Editing a nanobody against the glycerol uptake operon antiterminator

The target is the glycerol uptake operon antiterminator regulatory protein from Bacillota: MNQKIIEILDENPIIAGIKDDGGLEKVLHSSCNVVFVLYGNICSISNIVNKIKSAGKYAFVDIDLVEGTSNKEIVVDFMRKNTKADGIISSKASIVRAAREKGFYTVHRFFLIDSMSYRNLPKQYAVSKADIVEILPGCMPKVLGWVQEAIDVPVIASGLVCDKEDVVTALQAGAIAISSTNLDVWDNI

The starting binder is a 123-residue nanobody: QVQLVESGGGLVQAGGSLRLSCAASGSGFSTAILGWYRQAPGKERELVAAIFGRDITKYADSVKGRFTISRDNAKNTVYLQMNSLKPEDTAVYYCNFFRFGSRGSRRDIYRYWGKGTPVTVSS

Predicted structure:
């Protein structure tokens, strides 16, 4: 349910992005409730998700980064059958739509690098109808403002340089949550 | 409903210090972004400092290293310690409370302002 995940993010809007097993081990002991899995392969992804779930956390898998899978919608069936993931992240609108149809929470990721990507966002979102949109880079308040005016859906800000000041900036600009791989921000609630 | 009451403002000489306090009533304090804004005559209100959680903070460039924001969740109070004050810091200082709604509406924003506390820094 879209409403459930939003309520969880209201309690702690810091989403831990994990890129390897070291990050996985650290996140299990963090205050973050939602984890973005940004690594893994077809052999390991079920175990990674199981560890997160056993710690009482929500696991969202970036399906674009799971090695050994294809760019086809059948990958969503694989994730549904073989993992306990709560949600799916993808930059591909058709994958996000397929994940939504299979009962996953959905995050549609957008890389906002030029004016064309800004103009395409509403069209791509109309295809996916994701529960949440994630934007990169997320530390630009004007971009967050524009996205929120362009689409009627909660926005997650994400950034490779997401420090503590970036967290405050993005939240004040209307992002419902911040996705960060920076351990310094994970244990602040 | 959240109510915010500022205190601690006043007149101080340049180089001096003041500590502002803002007591909040109502719910949601621990999950809110708490902040201090200021407005000098003829200028727009500007962010001075904000805090989310335990120590996720942001400061205006003009106050970095001189001002410190902190919070006490047990007292529902946010503080602004202002050191090395300059005449340019003269303004009315406002406490701010900001959070999203727990119901997950796309833009349910709960924003509250205090009435402000004047700070005058004389040269």

The site centres on a target helix carrying charged Lys164 and Glu165, nonpolar Val167, Val168 and Leu171, and polar Gln172. Around it lie Asp10, Pro13, Ile14, the stretch from Gln148 to Pro154, the loop from Gly174 to Ile176, and Asn188.

Numbering is sequential along each chain. Edited residues belong to the binder, and the partners they contact belong to the target. Every structure and binding verdict here comes from computation, not measurement. Each mutant is compared with the parent sequence, the best design so far.

1. Problem: Is the Phe100 to Arg mutant worth pursuing? Solution: Yes, it is predicted to bind better. In CDR3, Phe100 only rests against Gly174, whereas Arg also hydrogen-bonds to its backbone and reaches Ile176. Binder Arg107 loses its bond to Gly174, while binder Arg99 gains a salt bridge to Asp10. The target loop probably favors a long hydrogen-bond donor. The edit is kept.

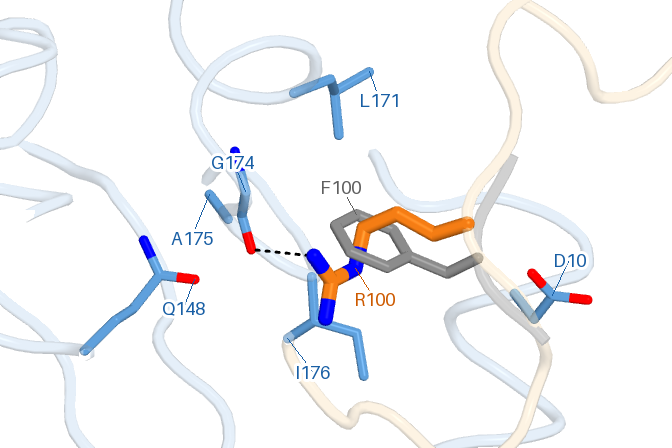
Phe100 to Arg near Gly174 and Ile176, with the old side chain gray, the new one orange and target residues blue. Only one of the repeated predictions is pictured each time, with dashes for its possible hydrogen bonds; the discussion ignores those that don't recur across predictions.

2. Problem: Do Arg54 to Gly, Ile56 to Leu and Arg103 to Ile impair binding? Solution: Yes, predicted binding suffers. In CDR2, Gly54 loses the backbone bonds to Asp187 and Asn188, and Leu56 trades Ile14 and Val167 for Ile189. In CDR3, Ile103 settles against Ile6. A loosened CDR2 may outweigh that gain.

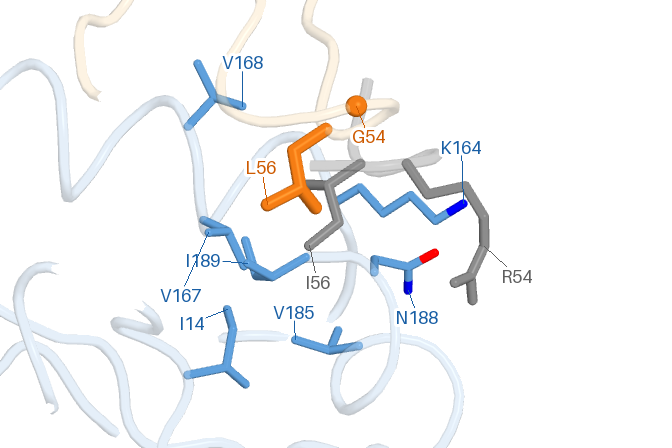
Ile56 to Leu and Arg54 to Gly near target Ile14, Val167 and Asn188.

3. Problem: Is Ala50 to Met with Gly104 to Trp better, worse or a tie? Solution: Worse, by prediction. Both small residues only graze the target, while Met50 presses on Val168 and Gln172, and Trp104 on Pro154. These added contacts do not explain the decline.

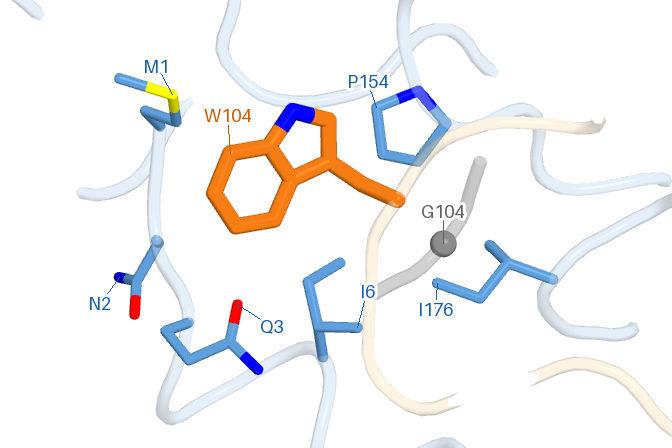
Gly104 to Trp near target Ile6, Pro154 and Ile176.

4. Problem: What is the verdict on Phe52 to Val with Ser105 to Thr? Solution: Favorable: modelled binding improves. In CDR2, Val52 keeps Leu171 but releases Pro13. In CDR3, Ser105 has no stable partner, whereas Thr hydrogen-bonds to Asp152 and lies against Val153 and Pro154, plausibly helped by its extra methyl. Binder Thr31 also gains a bond to Asp10. Neither edit is tested alone, and both carry forward.

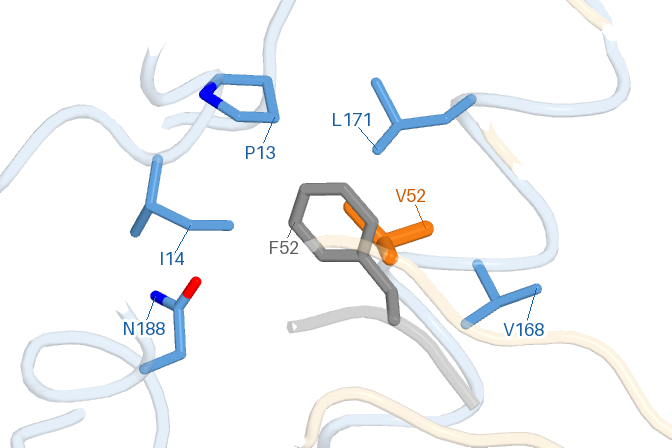
Phe52 to Val near target Pro13 and Leu171.

5. Problem: Which binds more strongly, the parent sequence or a mutant with Asp55 to His, Thr57 to Glu and Arg106 to Ser? Solution: Neither; the predictions look equivalent. His55 gives up the salt bridge to Lys164, position 57 stays peripheral, and Ser106 still meets Gln148. The bridge seems dispensable, but the parent sequence stays.

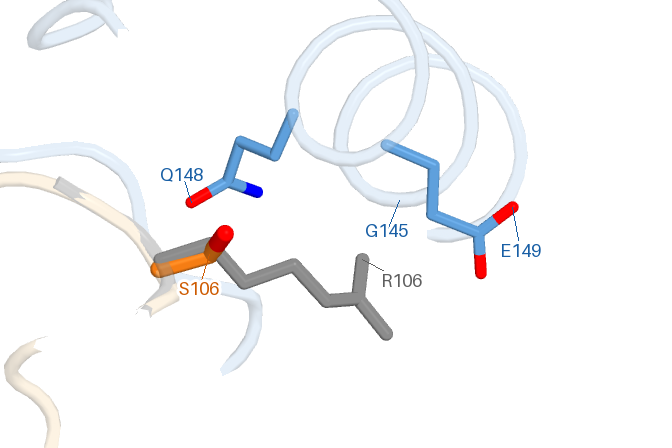
Arg106 to Ser near target Gln148 and Glu149.

6. Problem: Do Arg54 to Glu, Arg100 to Phe and Thr105 to Ser leave affinity intact? Solution: No, predicted affinity drops sharply. In the parent sequence, Arg54 bonds to the backbone around Asn188, Arg100 touches Ile176, and Thr105 holds Asp152. The mutant cannot be placed reliably, so its contacts are unknown. Undoing two retained edits and reversing a charge could each contribute.

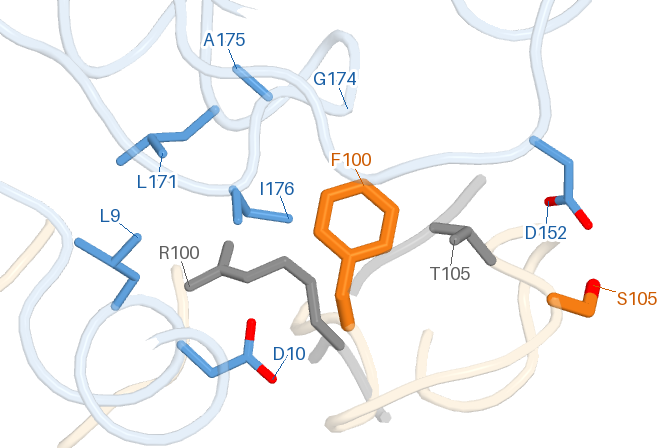
Arg100 to Phe and Thr105 to Ser, with target Asp152, Gly174 and Ile176.

7. Problem: Is a mutant with Thr31 to Ala, Ile56 to Arg and Ile109 to Asn worth pursuing? Solution: No, it is expected to bind worse. Ala31 in CDR1 lacks the hydroxyl that bonds to Asp10. Arg56 leaves Lys164 and Val167 to bond with Asn12 and Ser31 of the target, and the binder shifts. Position 109 remains marginal. A charge may fit poorly in the partly nonpolar niche of Ile56.

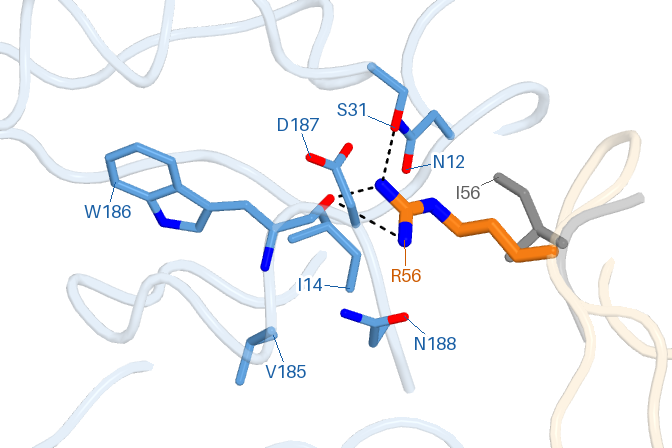
Ile56 to Arg near target Asn12, Ile14 and Ser31, with the old binder overlaid on the new pose.

8. Problem: Do Ala50 to Val, Arg54 to Val and Asp55 to Asn impair binding? Solution: No, computed binding is about the same. Val50 closes on Val168 and Gln172, and Asn55 swaps the salt bridge for hydrogen bonds to Lys164 and Asp187. Val54 loses Asp187 and Ile189 but keeps the main-chain bond to Asn188, which needs no arginine. The edits are not kept.

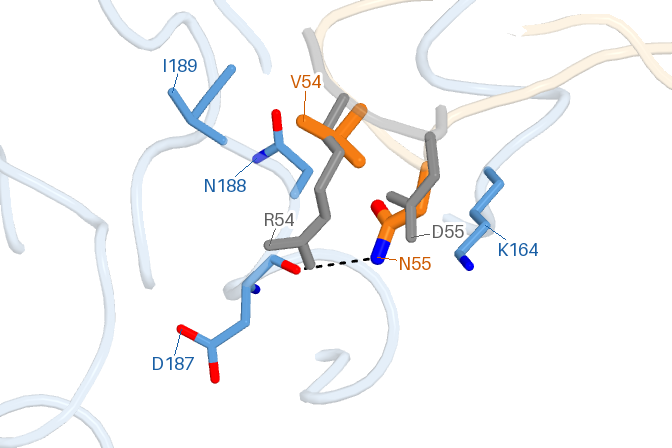
Arg54 to Val and Asp55 to Asn near target Lys164, Asp187 and Asn188.

9. Problem: Is combining Ile56 to Asn, Thr57 to Asp and Lys58 to Pro better, worse or a tie? Solution: Far worse, in the model. Asn56 loses the isoleucine's snug fit, and Pro58 touches Lys164 instead of Glu165, Val168 and Thr169. The binder shifts, with Asp57 meeting Ile189. This stretch of CDR2 probably helps anchor the pose.

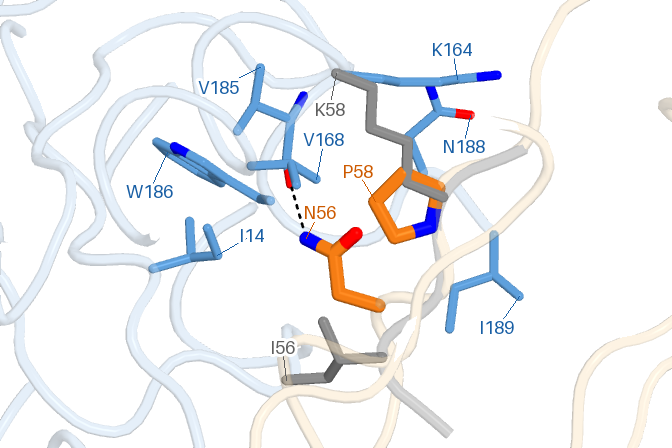
Ile56 to Asn and Lys58 to Pro near target Ile14, Lys164 and Val168, with the old binder overlaid on the new pose.

10. Problem: What is the verdict on Ser102 to Pro with Arg106 to Tyr? Solution: Neutral, with predicted binding unchanged. Pro102 eases away from Gln3, and Tyr106 lies against Gln148 as Arg does. Both CDR3 positions seem tolerant, and the parent sequence stands.

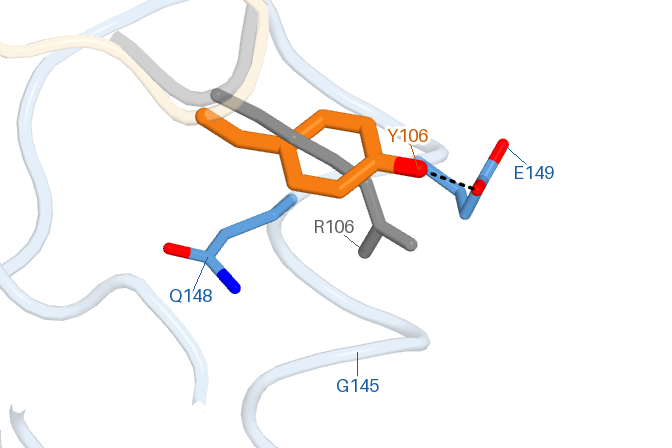
Arg106 to Tyr near target Gln148 and Glu149.

11. Problem: Which binds more strongly, the parent sequence or a mutant with Gly53 to Ala, Lys58 to Tyr and Arg103 to His? Solution: The parent sequence, by a wide predicted margin. Tyr58 keeps Glu165 and gains Lys164, but loses Val168 and the bond to Thr169 as the binder moves. Positions 53 and 103 make only glancing contact before and after. Losing lysine's bond or glycine's flexibility may be responsible.

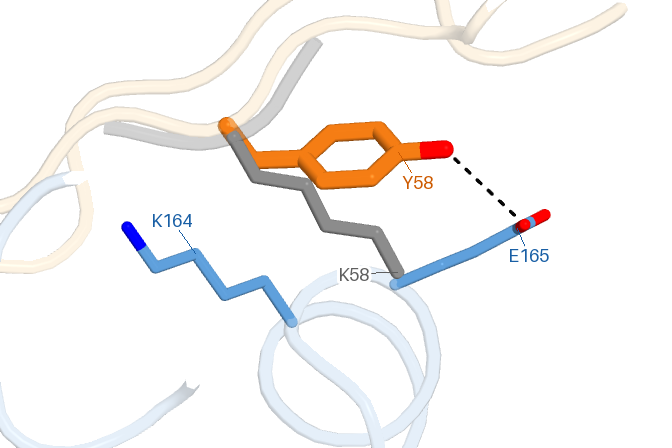
Lys58 to Tyr near target Lys164 and Glu165, with the old binder overlaid on the new pose.

12. Problem: Does Ser102 to Thr leave affinity intact? Solution: Yes, predicted affinity holds. Contact with Gln3 fades, while binder Arg106 picks up Glu149. The extra methyl appears to offer little here and is not adopted.

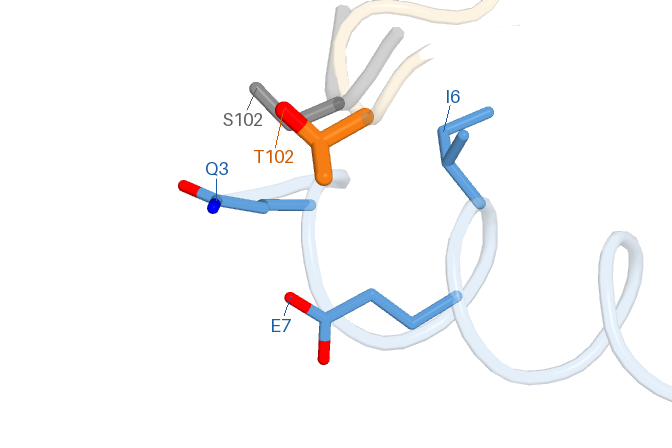
Ser102 to Thr near target Gln3, Ile6 and Glu7.

13. Problem: Is Ile109 to Arg worth pursuing? Solution: Not for binding, which is computed to be unchanged. Ile109 in CDR3 only brushes Gln148 and Gly174, whereas Arg bonds to the first and leans on the second. The cost of shedding water may cancel that gain. The parent sequence stays.

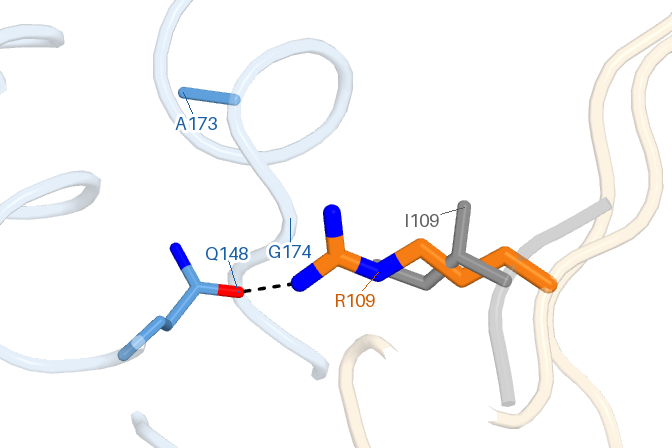
Ile109 to Arg near target Gln148 and Gly174.

14. Problem: Does Ile33 to Thr impair binding? Solution: Yes, modelled binding weakens. Ile33 in CDR1 covers Leu171 and Gln172, while Thr finds no lasting contact, although binder Phe98 moves onto Leu171. Threonine is probably too short and polar for this patch.

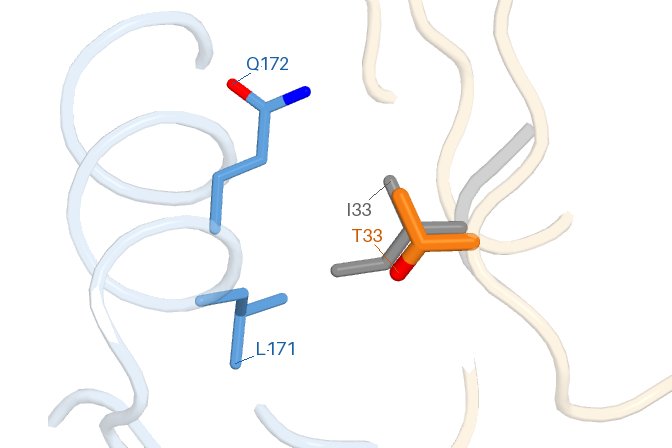
Ile33 to Thr near target Leu171 and Gln172.

15. Problem: Is combining Asp55 to Ser, Phe98 to Leu and Arg106 to Tyr better, worse or a tie? Solution: Better, by prediction. Ser55 exchanges the Lys164 salt bridge for hydrogen bonds to the backbone and side chain of Asn188. Leu98 in CDR3 sits against Gln172, which Phe only skims. Tyr106 keeps Gln148 and also appears in the tied mutant 10, so the other edits are likelier contributors. All three carry forward.

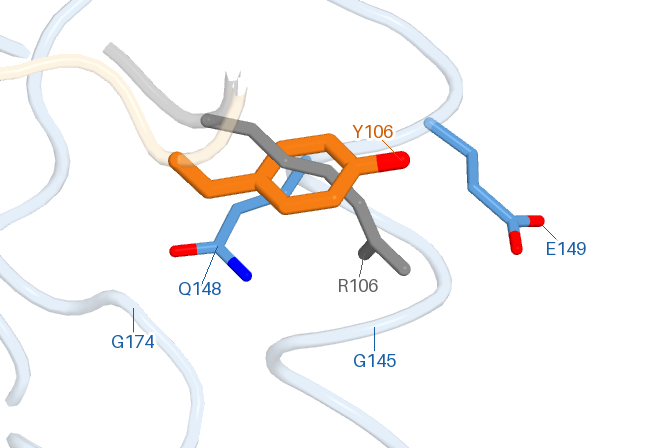
Arg106 to Tyr near target Gln148, Glu149 and Gly174.

16. Problem: What is the verdict on Ile33 to Tyr, Arg100 to Tyr and Ile109 to Leu? Solution: Unfavorable, with weaker predicted binding. Tyr33 leaves Leu171 to bond with Gln172, which binder Leu98 releases, and Leu109 slips away from Gly174. Tyr100 still bonds to the Gly174 loop, so the cost may lie in lost packing or arginine's missing charge.

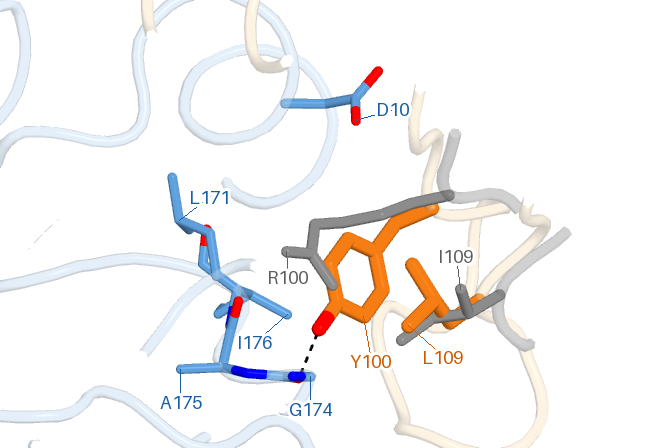
Arg100 to Tyr and Ile109 to Leu near target Gly174, Ala175 and Ile176.

17. Problem: Which binds more strongly, the parent sequence or a mutant with Ile33 to Leu and Ser102 to Asn? Solution: The parent sequence, according to the model. Leu33 keeps Leu171 and adds Gln172, and position 102 stays peripheral. However, binder Val52 loses Val168 and binder Leu98 loses Gln172, suggesting that leucine's different branching disturbs its neighbors.

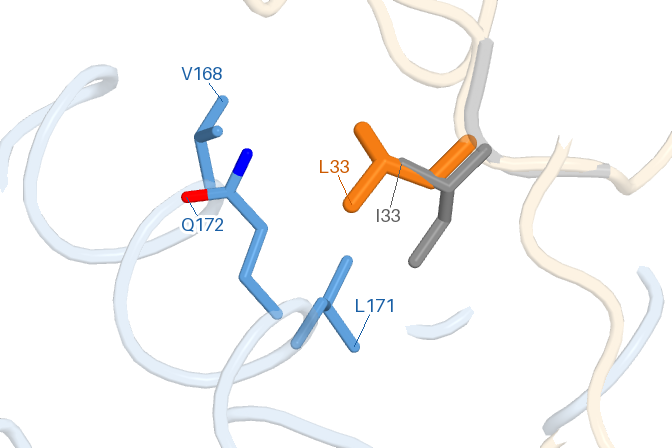
Ile33 to Leu near target Val168, Leu171 and Gln172.

18. Problem: Do Val52 to Ala and Arg107 to Lys leave affinity intact? Solution: No, expected affinity drops. Ala52 loses valine's hold on Val168 and Leu171. In CDR3, Arg107 forms a salt bridge with Asp152 and bonds to the backbones of Gln148, Glu149 and Ile151, while Lys hardly engages. Charge alone may not replace arginine's broad hydrogen-bonding group, though either edit could be responsible.

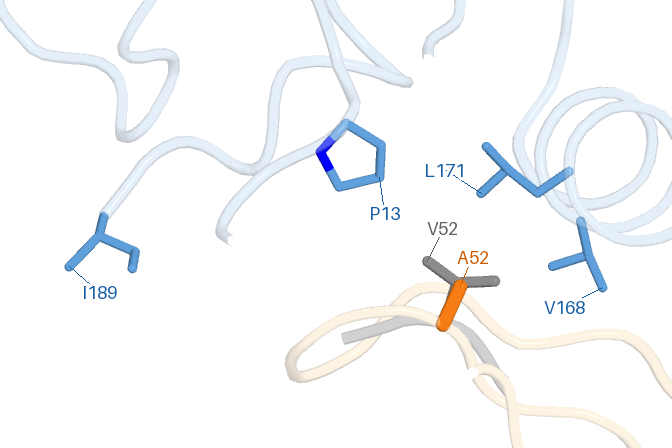
Val52 to Ala near target Val168 and Leu171.

The best design is mutant 15, which carries Val52, Ser55, Leu98, Arg100, Thr105 and Tyr106. Its interface is modelled with confidence, and it is predicted to bind far better than the starting nanobody.

Final sequence: QVQLVESGGGLVQAGGSLRLSCAASGSGFSTAILGWYRQAPGKERELVAAIVGRSITKYADSVKGRFTISRDNAKNTVYLQMNSLKPEDTAVYYCNFLRRGSRGTYRDIYRYWGKGTPVTVSS

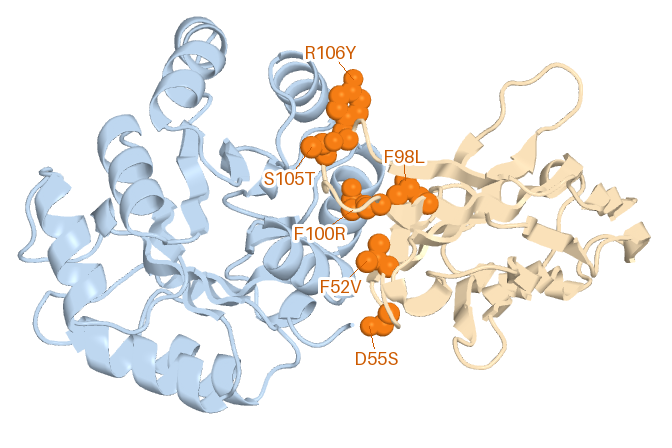
The final complex, with the target pale blue, the binder pale orange and side chains that differ from the start as orange spheres.

For this target, the predictions favor medium-sized aliphatic side chains against the central helix: binder Ile33, Val52, Ile56 and Leu98. Around them they favor hydrogen bonds, from Thr31 to Asp10, Ser55 to Asn188 and Lys58 to Thr169. Binder Arg100 and Arg107 suit the target's accessible backbone, while Thr105 lies against Val153 and Pro154.

The firmest predicted lessons come from single edits: prefer Arg to Phe at binder position 100, and Ile to Thr at 33. Combined edits also caution against replacing Ile56, Lys58 or Arg107, shrinking Val52, or adding bulk at 50 and 104 together. Positions 102, 106 and 109 allow some variation, and an extra contact does not by itself improve predicted binding.